The target is a lipocalin-like domain-containing protein from a Bacteroidales bacterium, possibly just one domain of it. The site spans strands and loops, mixing hydrophobic side chains with polar and charged ones.

Target sequence: MNPFTKLIFLCSILAIMASSCDDEPIETDPAKAILGKWILIEMRGMGTIKIKPNGSYIEYLKDGIMRRYDALDKEMKYTIYYFADSTLNVRIAYFEEDGTELWQKYLFKFSDKNSILTTDMSPWADAMFDVFVEKRIE

Starting nanobody: QVQLVETGGGLVQPGGSLRLSCTASGFTLSNNIVTWYRQAPGKQRELVAVIVTGLGITNYTDSVRGRFTISRDNTKNMVYLQMNSLKPEDTAVYYCNVQSLGSWGQGTQVTVSS

Computed backbone of the complex, before any changes:
């Protein structure tokens, strides 16, 4: 094994070892980065609404399950989500009579070390509020 | 078949009250953003109130804050706008909008006149 091949091999091992170091890497897989509890802090569209915390939250669970806790009514509601083609997709309705589903599609961006999630449904919806800002709390 | 229906409009004297209802058939309002808007003739539509039904978050435009209350009844799949202390400047057609449908109903007329 010549020295040049040995150096390339060691660099490959070092790259693998660096990924296992206890340095705070930023998760790049959106399906992992989204997991946890978030609060809605802002809606944009026809004006900007800043939202003060009220105990309500949005939680993205593994296996494509999400839920919302409504602190006013003290109710938890579940639905499903998935990522595809650089979009976040959330099921908003299911019609049992014929099995029809309605899905809302969002562009998404993680920022601030994955502590801020911004979603934007404007390419697919003509809505009064189409951009939402969520802040991680867990 | 998803349908949005606004009801509860009418003619009322200044200082009176009305309760508007927004009902969705074939679609649940409990995981949505529901917005009341109003439009008077010759004016741009104006946000009145919003409820984020899955999170219990409400907000209002300044001109109605303290007089109007948006609320929901998940057992009846309805969102309400309680309008108290009505003024002539509240005269408009009121629309509910369900964010995920991206559509508007026909509206309900509110007229405040002595």

All structures and binding effects here come from computation rather than experiment. Numbering is sequential along each chain, not by an antibody scheme. Each round mutates the nanobody and is compared with the template, the best design so far.

## Round 1: positions 52, 53, 55 and 102

The nanobody gets isoleucine in place of Val52, asparagine in place of Thr53, glutamine in place of Leu55 and aspartate in place of Gly102. Val52 meets target Met43, while Leu55 lies against target Leu40, Ser56, Tyr57, Ile58 and Arg68. The other two make little contact.

Predicted affinity falls sharply, and no reliable pose emerges. A polar group in Leu55's partly hydrophobic niche is one possible cause.

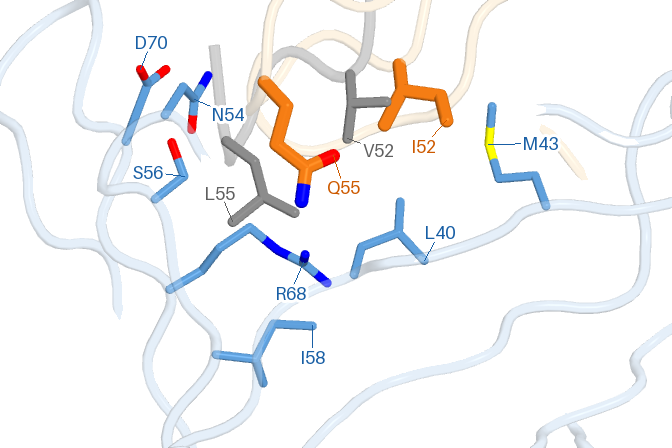
Glutamine in place of Leu55 and isoleucine in place of Val52 (old gray, new orange), near target Leu40, Met43 and Ile58 (blue). Only one of the repeated predictions is pictured each time, with dashes for its possible hydrogen bonds; the text follows the consensus of the predictions, so the two can differ.

## Round 2: position 57

Valine in place of Ile57 shortens a CDR2 side chain resting on target Ile51. The mutation is predicted to be tolerated, without gain, and is not kept. Valine still reaches Ile51, so the extra carbon seems dispensable.

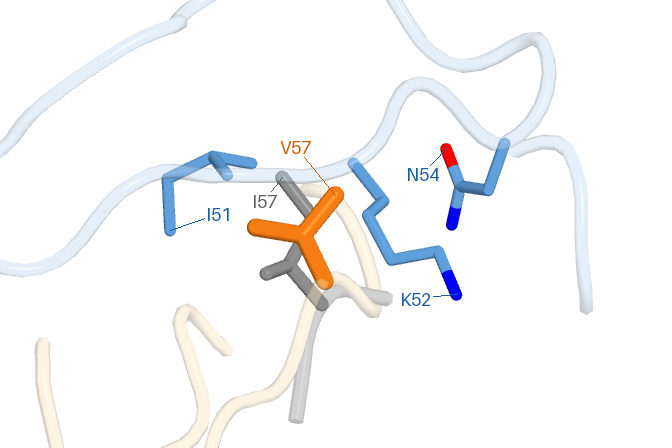
Valine in place of Ile57, beside target Ile51.

## Round 3: position 59

Next is tyrosine in place of Asn59, a CDR2 residue touching target Ile49. This is predicted to improve binding and becomes the template. The partner stays the same, but an aromatic ring probably suits that hydrophobic side chain better than a small amide.

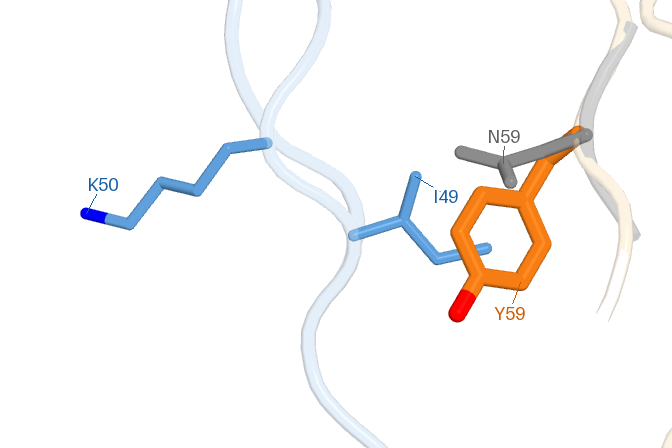
Tyrosine in place of Asn59, near target Ile49 and Lys50.

## Round 4: position 56

Proline goes in place of Gly56, whose backbone hydrogen-bonds to target Asn54 and Asp70. The variant ranks far worse and cannot be placed with confidence. Proline lacks a backbone NH and restricts the chain, which could disrupt this CDR2 bonding.

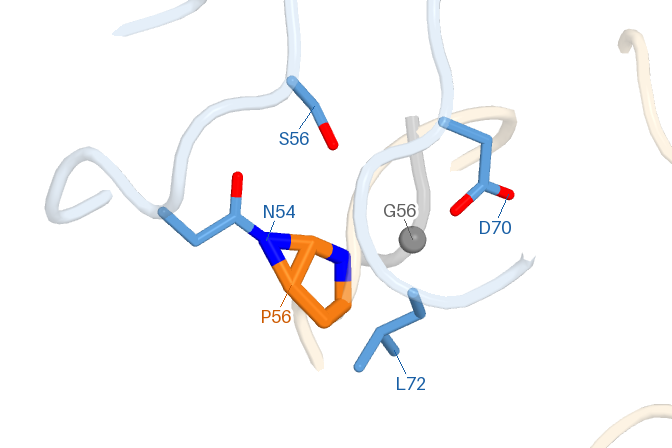
Proline in place of Gly56, near target Asn54 and Asp70.

## Round 5: positions 29, 54, 59 and 99

This round combines phenylalanine in place of Leu29, serine in place of Gly54, asparagine in place of Tyr59 and aspartate in place of Gln99. Leu29 has no stable partner, Gly54 grazes target Arg68, and Tyr59 covers target Ile49. Gln99 touches target Ala127 and Phe129, hydrogen-bonding to the latter's backbone.

The combination underperforms in silico. Ser54 reaches target Arg68, Asp99 bonds to the backbone of target Met128 instead, and binder Gly56 loses its hydrogen bonds. Undoing the tyrosine probably contributes.

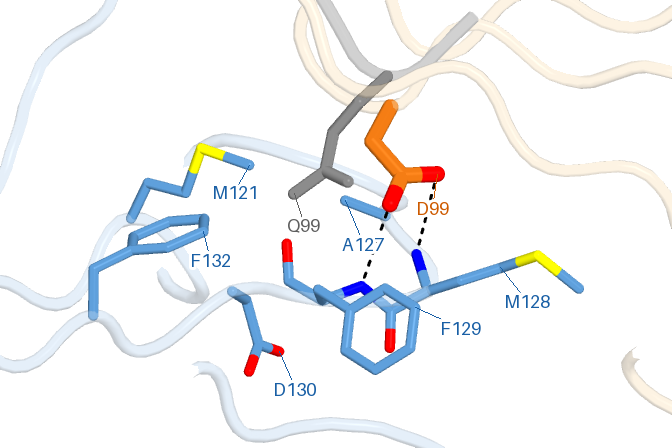
Aspartate in place of Gln99, near target Ala127, Met128 and Phe129.

## Round 6: position 54

Serine in place of Gly54 is tested alone, where glycine skims target Arg68, Tyr69 and Asp70. Predicted affinity hardly moves, and the template stands. Serine leans on Arg68, but binder Gly56 loses its bond to Asp70, among other losses, so the effects may cancel.

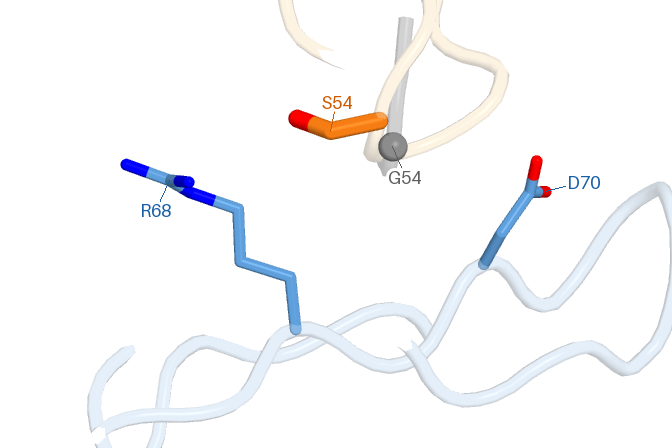
Serine in place of Gly54, near target Arg68 and Asp70.

## Round 7: positions 30, 33, 50 and 54

The mutations are valine in place of Ser30, proline in place of Ile33, isoleucine in place of Val50 and lysine in place of Gly54. Ile33 in CDR1 sits against target Met43 and Phe132, while the others touch only lightly.

The set is predicted to be severely damaging, with no dependable pose. Proline might disturb that hydrophobic contact, or lysine might be repelled by target Arg68.

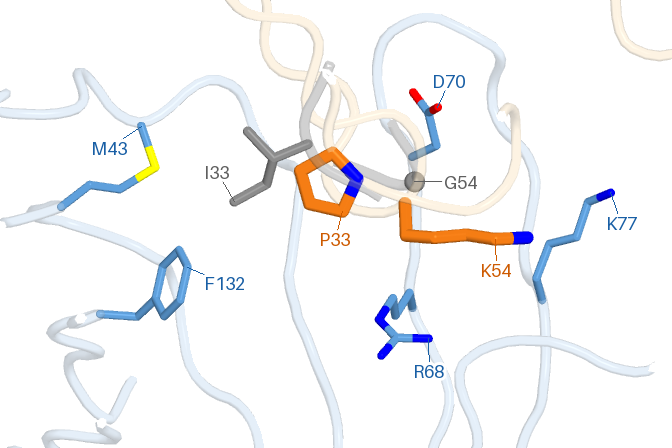
Lysine in place of Gly54 and proline in place of Ile33, with target Met43, Arg68 and Phe132.

## Round 8: positions 31, 55, 56 and 100

Here we have threonine in place of Asn31, proline in place of Leu55, arginine in place of Gly56 and methionine in place of Ser100. Asn31 hydrogen-bonds to target Arg68, and the Leu55–Gly56 backbone to target Asn54, Ser56 and Asp70. Ser100 brushes target Ile92.

Predicted affinity falls steeply, leaving the pose uncertain. Distortion of the bonded CDR2 backbone is a plausible reason.

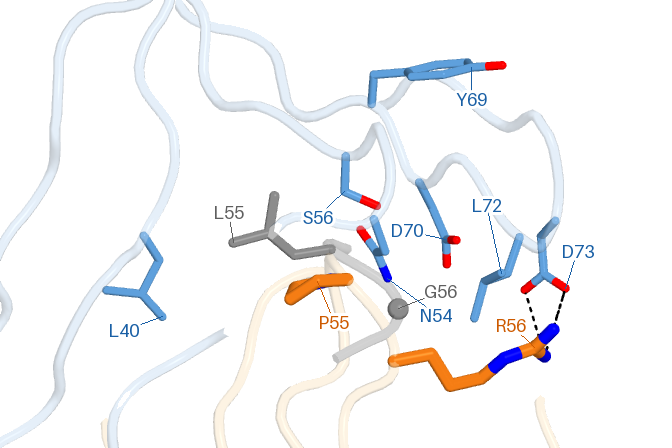
Proline in place of Leu55 and arginine in place of Gly56, near target Asn54, Ser56 and Asp70.

## Round 9: position 99

Asparagine in place of Gln99 shortens the CDR3 amide that contacts target Ala127 and Phe129. It ranks better and is carried forward. Asn99 hydrogen-bonds to the backbone of both target Met128 and Phe129 while still touching Phe129, suggesting that the shorter reach fits this loop better.

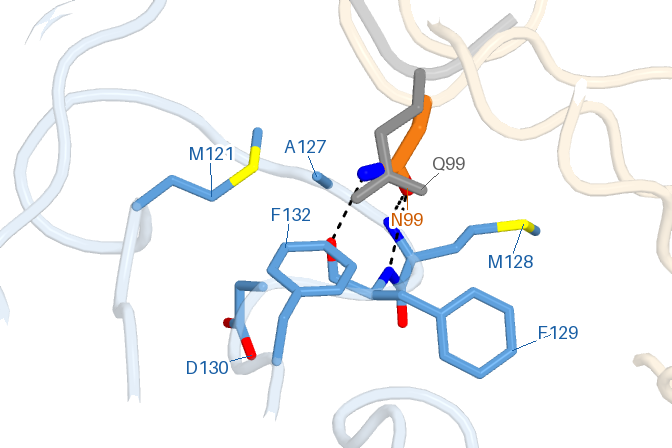
Asparagine in place of Gln99, beside target Met128 and Phe129.

## Round 10: position 26

Tryptophan in place of Gly26 adds bulk where CDR1 just reaches target Phe95. The variant ranks about level and is set aside. The ring lies against target Phe95 and Leu102, so the contacts do not explain the lack of gain.

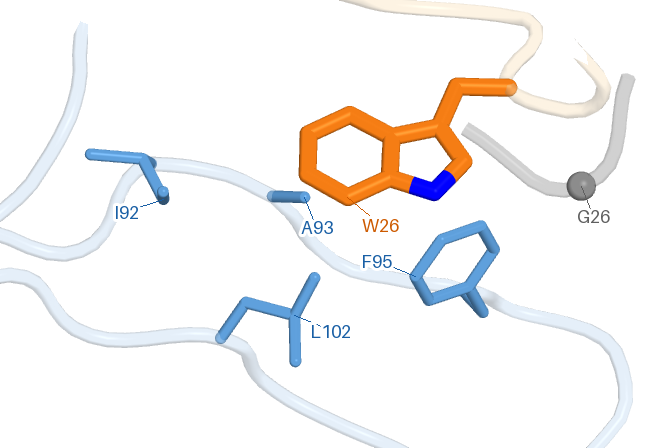
Tryptophan in place of Gly26, near target Phe95 and Leu102.

## Round 11: positions 27, 50, 55 and 57

This variant has valine in place of Phe27, phenylalanine in place of Val50, serine in place of Leu55 and tyrosine in place of Ile57. Phe27 covers target Ala93, Phe95 and Leu102, and Val50 meets target Phe129. Leu55 fills its niche, with Ile57 on target Leu40 and Ile51.

Together they are predicted to impair binding greatly. Phe50 finds target Met43, Ile49 and Ile51, and Tyr57 bonds to the backbone of target Lys52. However, Val27 keeps only Phe95, and Ser55 loses leucine's packing and backbone bonds. These losses probably outweigh the additions.

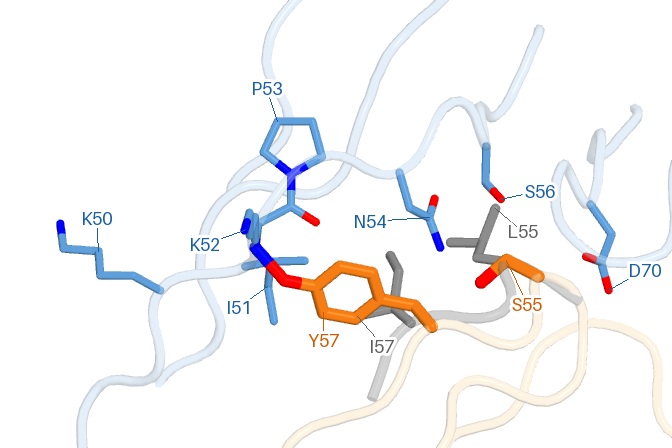
Serine in place of Leu55 and tyrosine in place of Ile57, near target Ile51, Lys52 and Ser56.

## Round 12: positions 27, 55, 57 and 59

Valine in place of Phe27 returns, with phenylalanine in place of Leu55, leucine in place of Ile57 and asparagine in place of Tyr59. The old residues' target partners include Phe95, Ile58, Ile51 and Ile49, respectively.

The design ranks worse. Phe55 preserves the backbone bonds and Leu57 stays on target Ile51, but Val27 loses steady contact and binder Gly56 its hydrogen bonds. Removing the rings at 27 and 59 may be part of the cost.

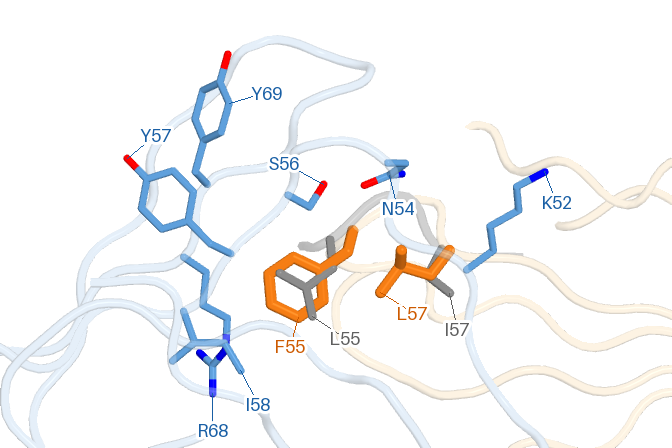
Phenylalanine in place of Leu55 and leucine in place of Ile57, near target Asn54, Ile58 and Arg68.

## Round 13: position 54

Serine in place of Gly54, at the fringe of target Arg68, Tyr69 and Asp70, is now tried with binder Asn99 present. Predicted affinity is essentially unchanged, so glycine stays. Serine makes only glancing contact and apparently offers little alone.

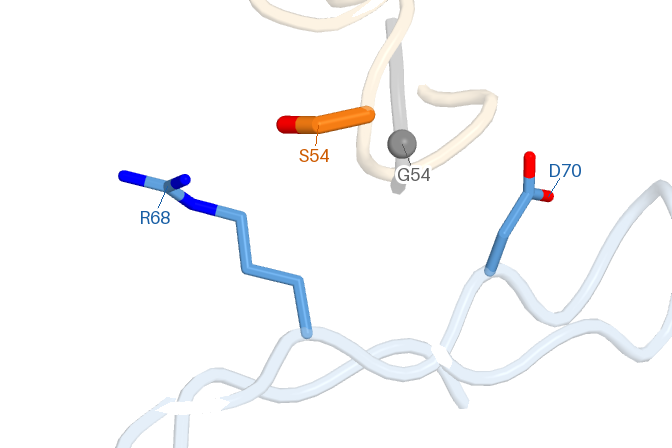
Serine in place of Gly54, beside target Arg68 and Asp70.

## Round 14: positions 26, 32, 54 and 56

The nanobody receives tryptophan in place of Gly26, glutamate in place of Asn32, serine in place of Gly54 and threonine in place of Gly56. Only Gly56 is well engaged, through backbone bonds to target Asn54 and Asp70.

This variant outperforms the template in silico and replaces it. Thr56 keeps those bonds, adds a side-chain hydrogen bond to Asp70 and touches target Leu72. Ser54 meets target Arg68, while Trp26 and Glu32 make little or no contact. Threonine is the likeliest contributor, since Trp26 and Ser54 are neutral alone, but no variant isolates it.

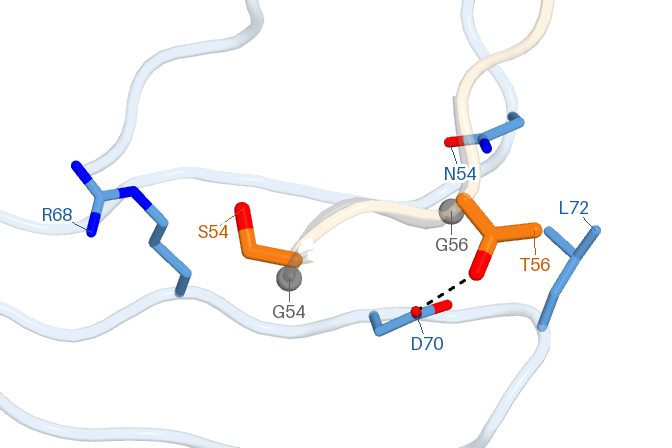
Threonine in place of Gly56 and serine in place of Gly54, near target Arg68, Asp70 and Leu72.

## Round 15: positions 26, 56, 99 and 100

Now come valine in place of Trp26, tryptophan in place of Thr56, and isoleucine in place of both Asn99 and Ser100. Thr56 bonds to target Asp70 and Asn99 to the target's Met128–Phe129 backbone, while the other two are peripheral.

The result ranks far worse, with no trustworthy pose. Isoleucine cannot supply the amide's hydrogen bonds, and tryptophan may crowd CDR2, so either could contribute.

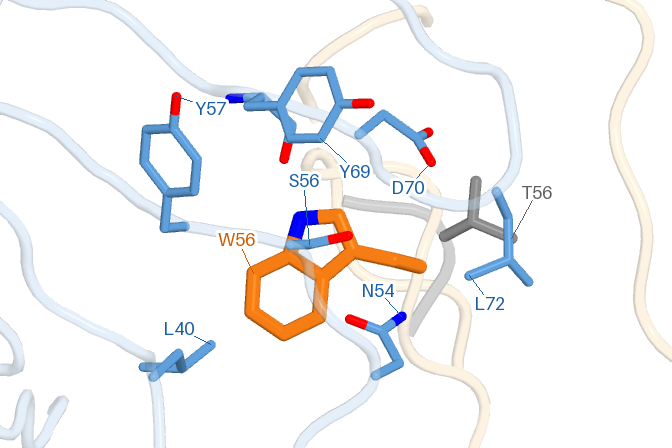
Tryptophan in place of Thr56, overlaid on the template's pose near target Asn54, Asp70 and Leu72.

## Round 16: position 54

Proline goes in place of Ser54, which rests on target Arg68. This is predicted to be highly damaging. Pro54 contacts target Asp70 instead, binder Asn31 loses its bond to Arg68, and binder Leu55 leaves target Ile58. The rigid residue probably reshapes the loop.

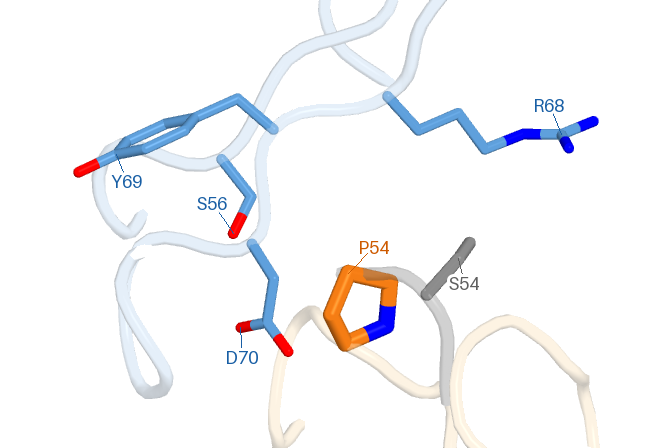
Proline in place of Ser54, near target Arg68 and Asp70.

## Round 17: positions 52, 54, 55 and 100

This round puts arginine in place of Val52, aspartate in place of Ser54, histidine in place of Leu55 and glutamate in place of Ser100. Their target partners include Met43, Arg68, Ile58 and, faintly, Ile92, in that order.

Predicted affinity falls heavily, and no convincing pose is found. Charged or polar groups probably suit the hydrophobic contacts at 52 and 55 poorly.

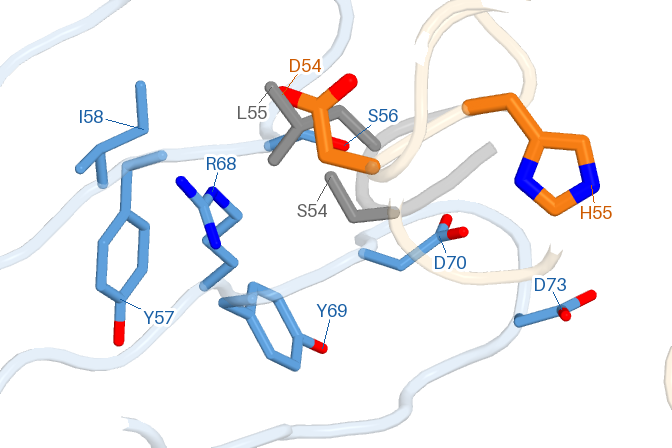
Histidine in place of Leu55 and aspartate in place of Ser54, overlaid on the template's pose near target Ile58, Arg68 and Asp70.

## What the predictions favor

The best design comes from round 14 and ranks far better than the start. It carries Trp26, Glu32, Ser54, Thr56, Tyr59 and Asn99, and its interface is modelled with confidence.

Final nanobody: QVQLVETGGGLVQPGGSLRLSCTASWFTLSNEIVTWYRQAPGKQRELVAVIVTSLTITYYTDSVRGRFTISRDNTKNMVYLQMNSLKPEDTAVYYCNVNSLGSWGQGTQVTVSS

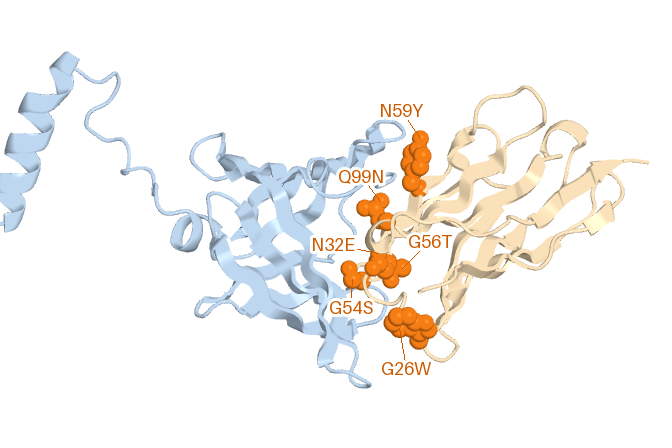
The final complex, with the target pale blue, the nanobody pale orange and its mutated side chains as orange spheres.

The predictions favor a CDR2 that combines hydrophobic packing with backbone hydrogen bonds. That means leucine at 55 against target Ile58, probably threonine at 56 beside target Asp70, an aliphatic residue at 57 on target Ile51, and tyrosine at 59 on target Ile49. In CDR3, they favor a short amide at 99, bonded to the target's Met128–Phe129 backbone.

Around these, binder Phe27, Ile33, Val50 and Val52 supply hydrophobic contacts. Framework Tyr37 and Trp104 meet target Met128, and binder Arg72 forms salt bridges with target Asp70 and Asp73.

The clearest thing to avoid is proline at 54 or 56. Polar residues at 55 and bulky ones at 56 also look unfavorable, though they appear only in combinations. Extra contact alone, as with tryptophan at 26, need not raise predicted affinity.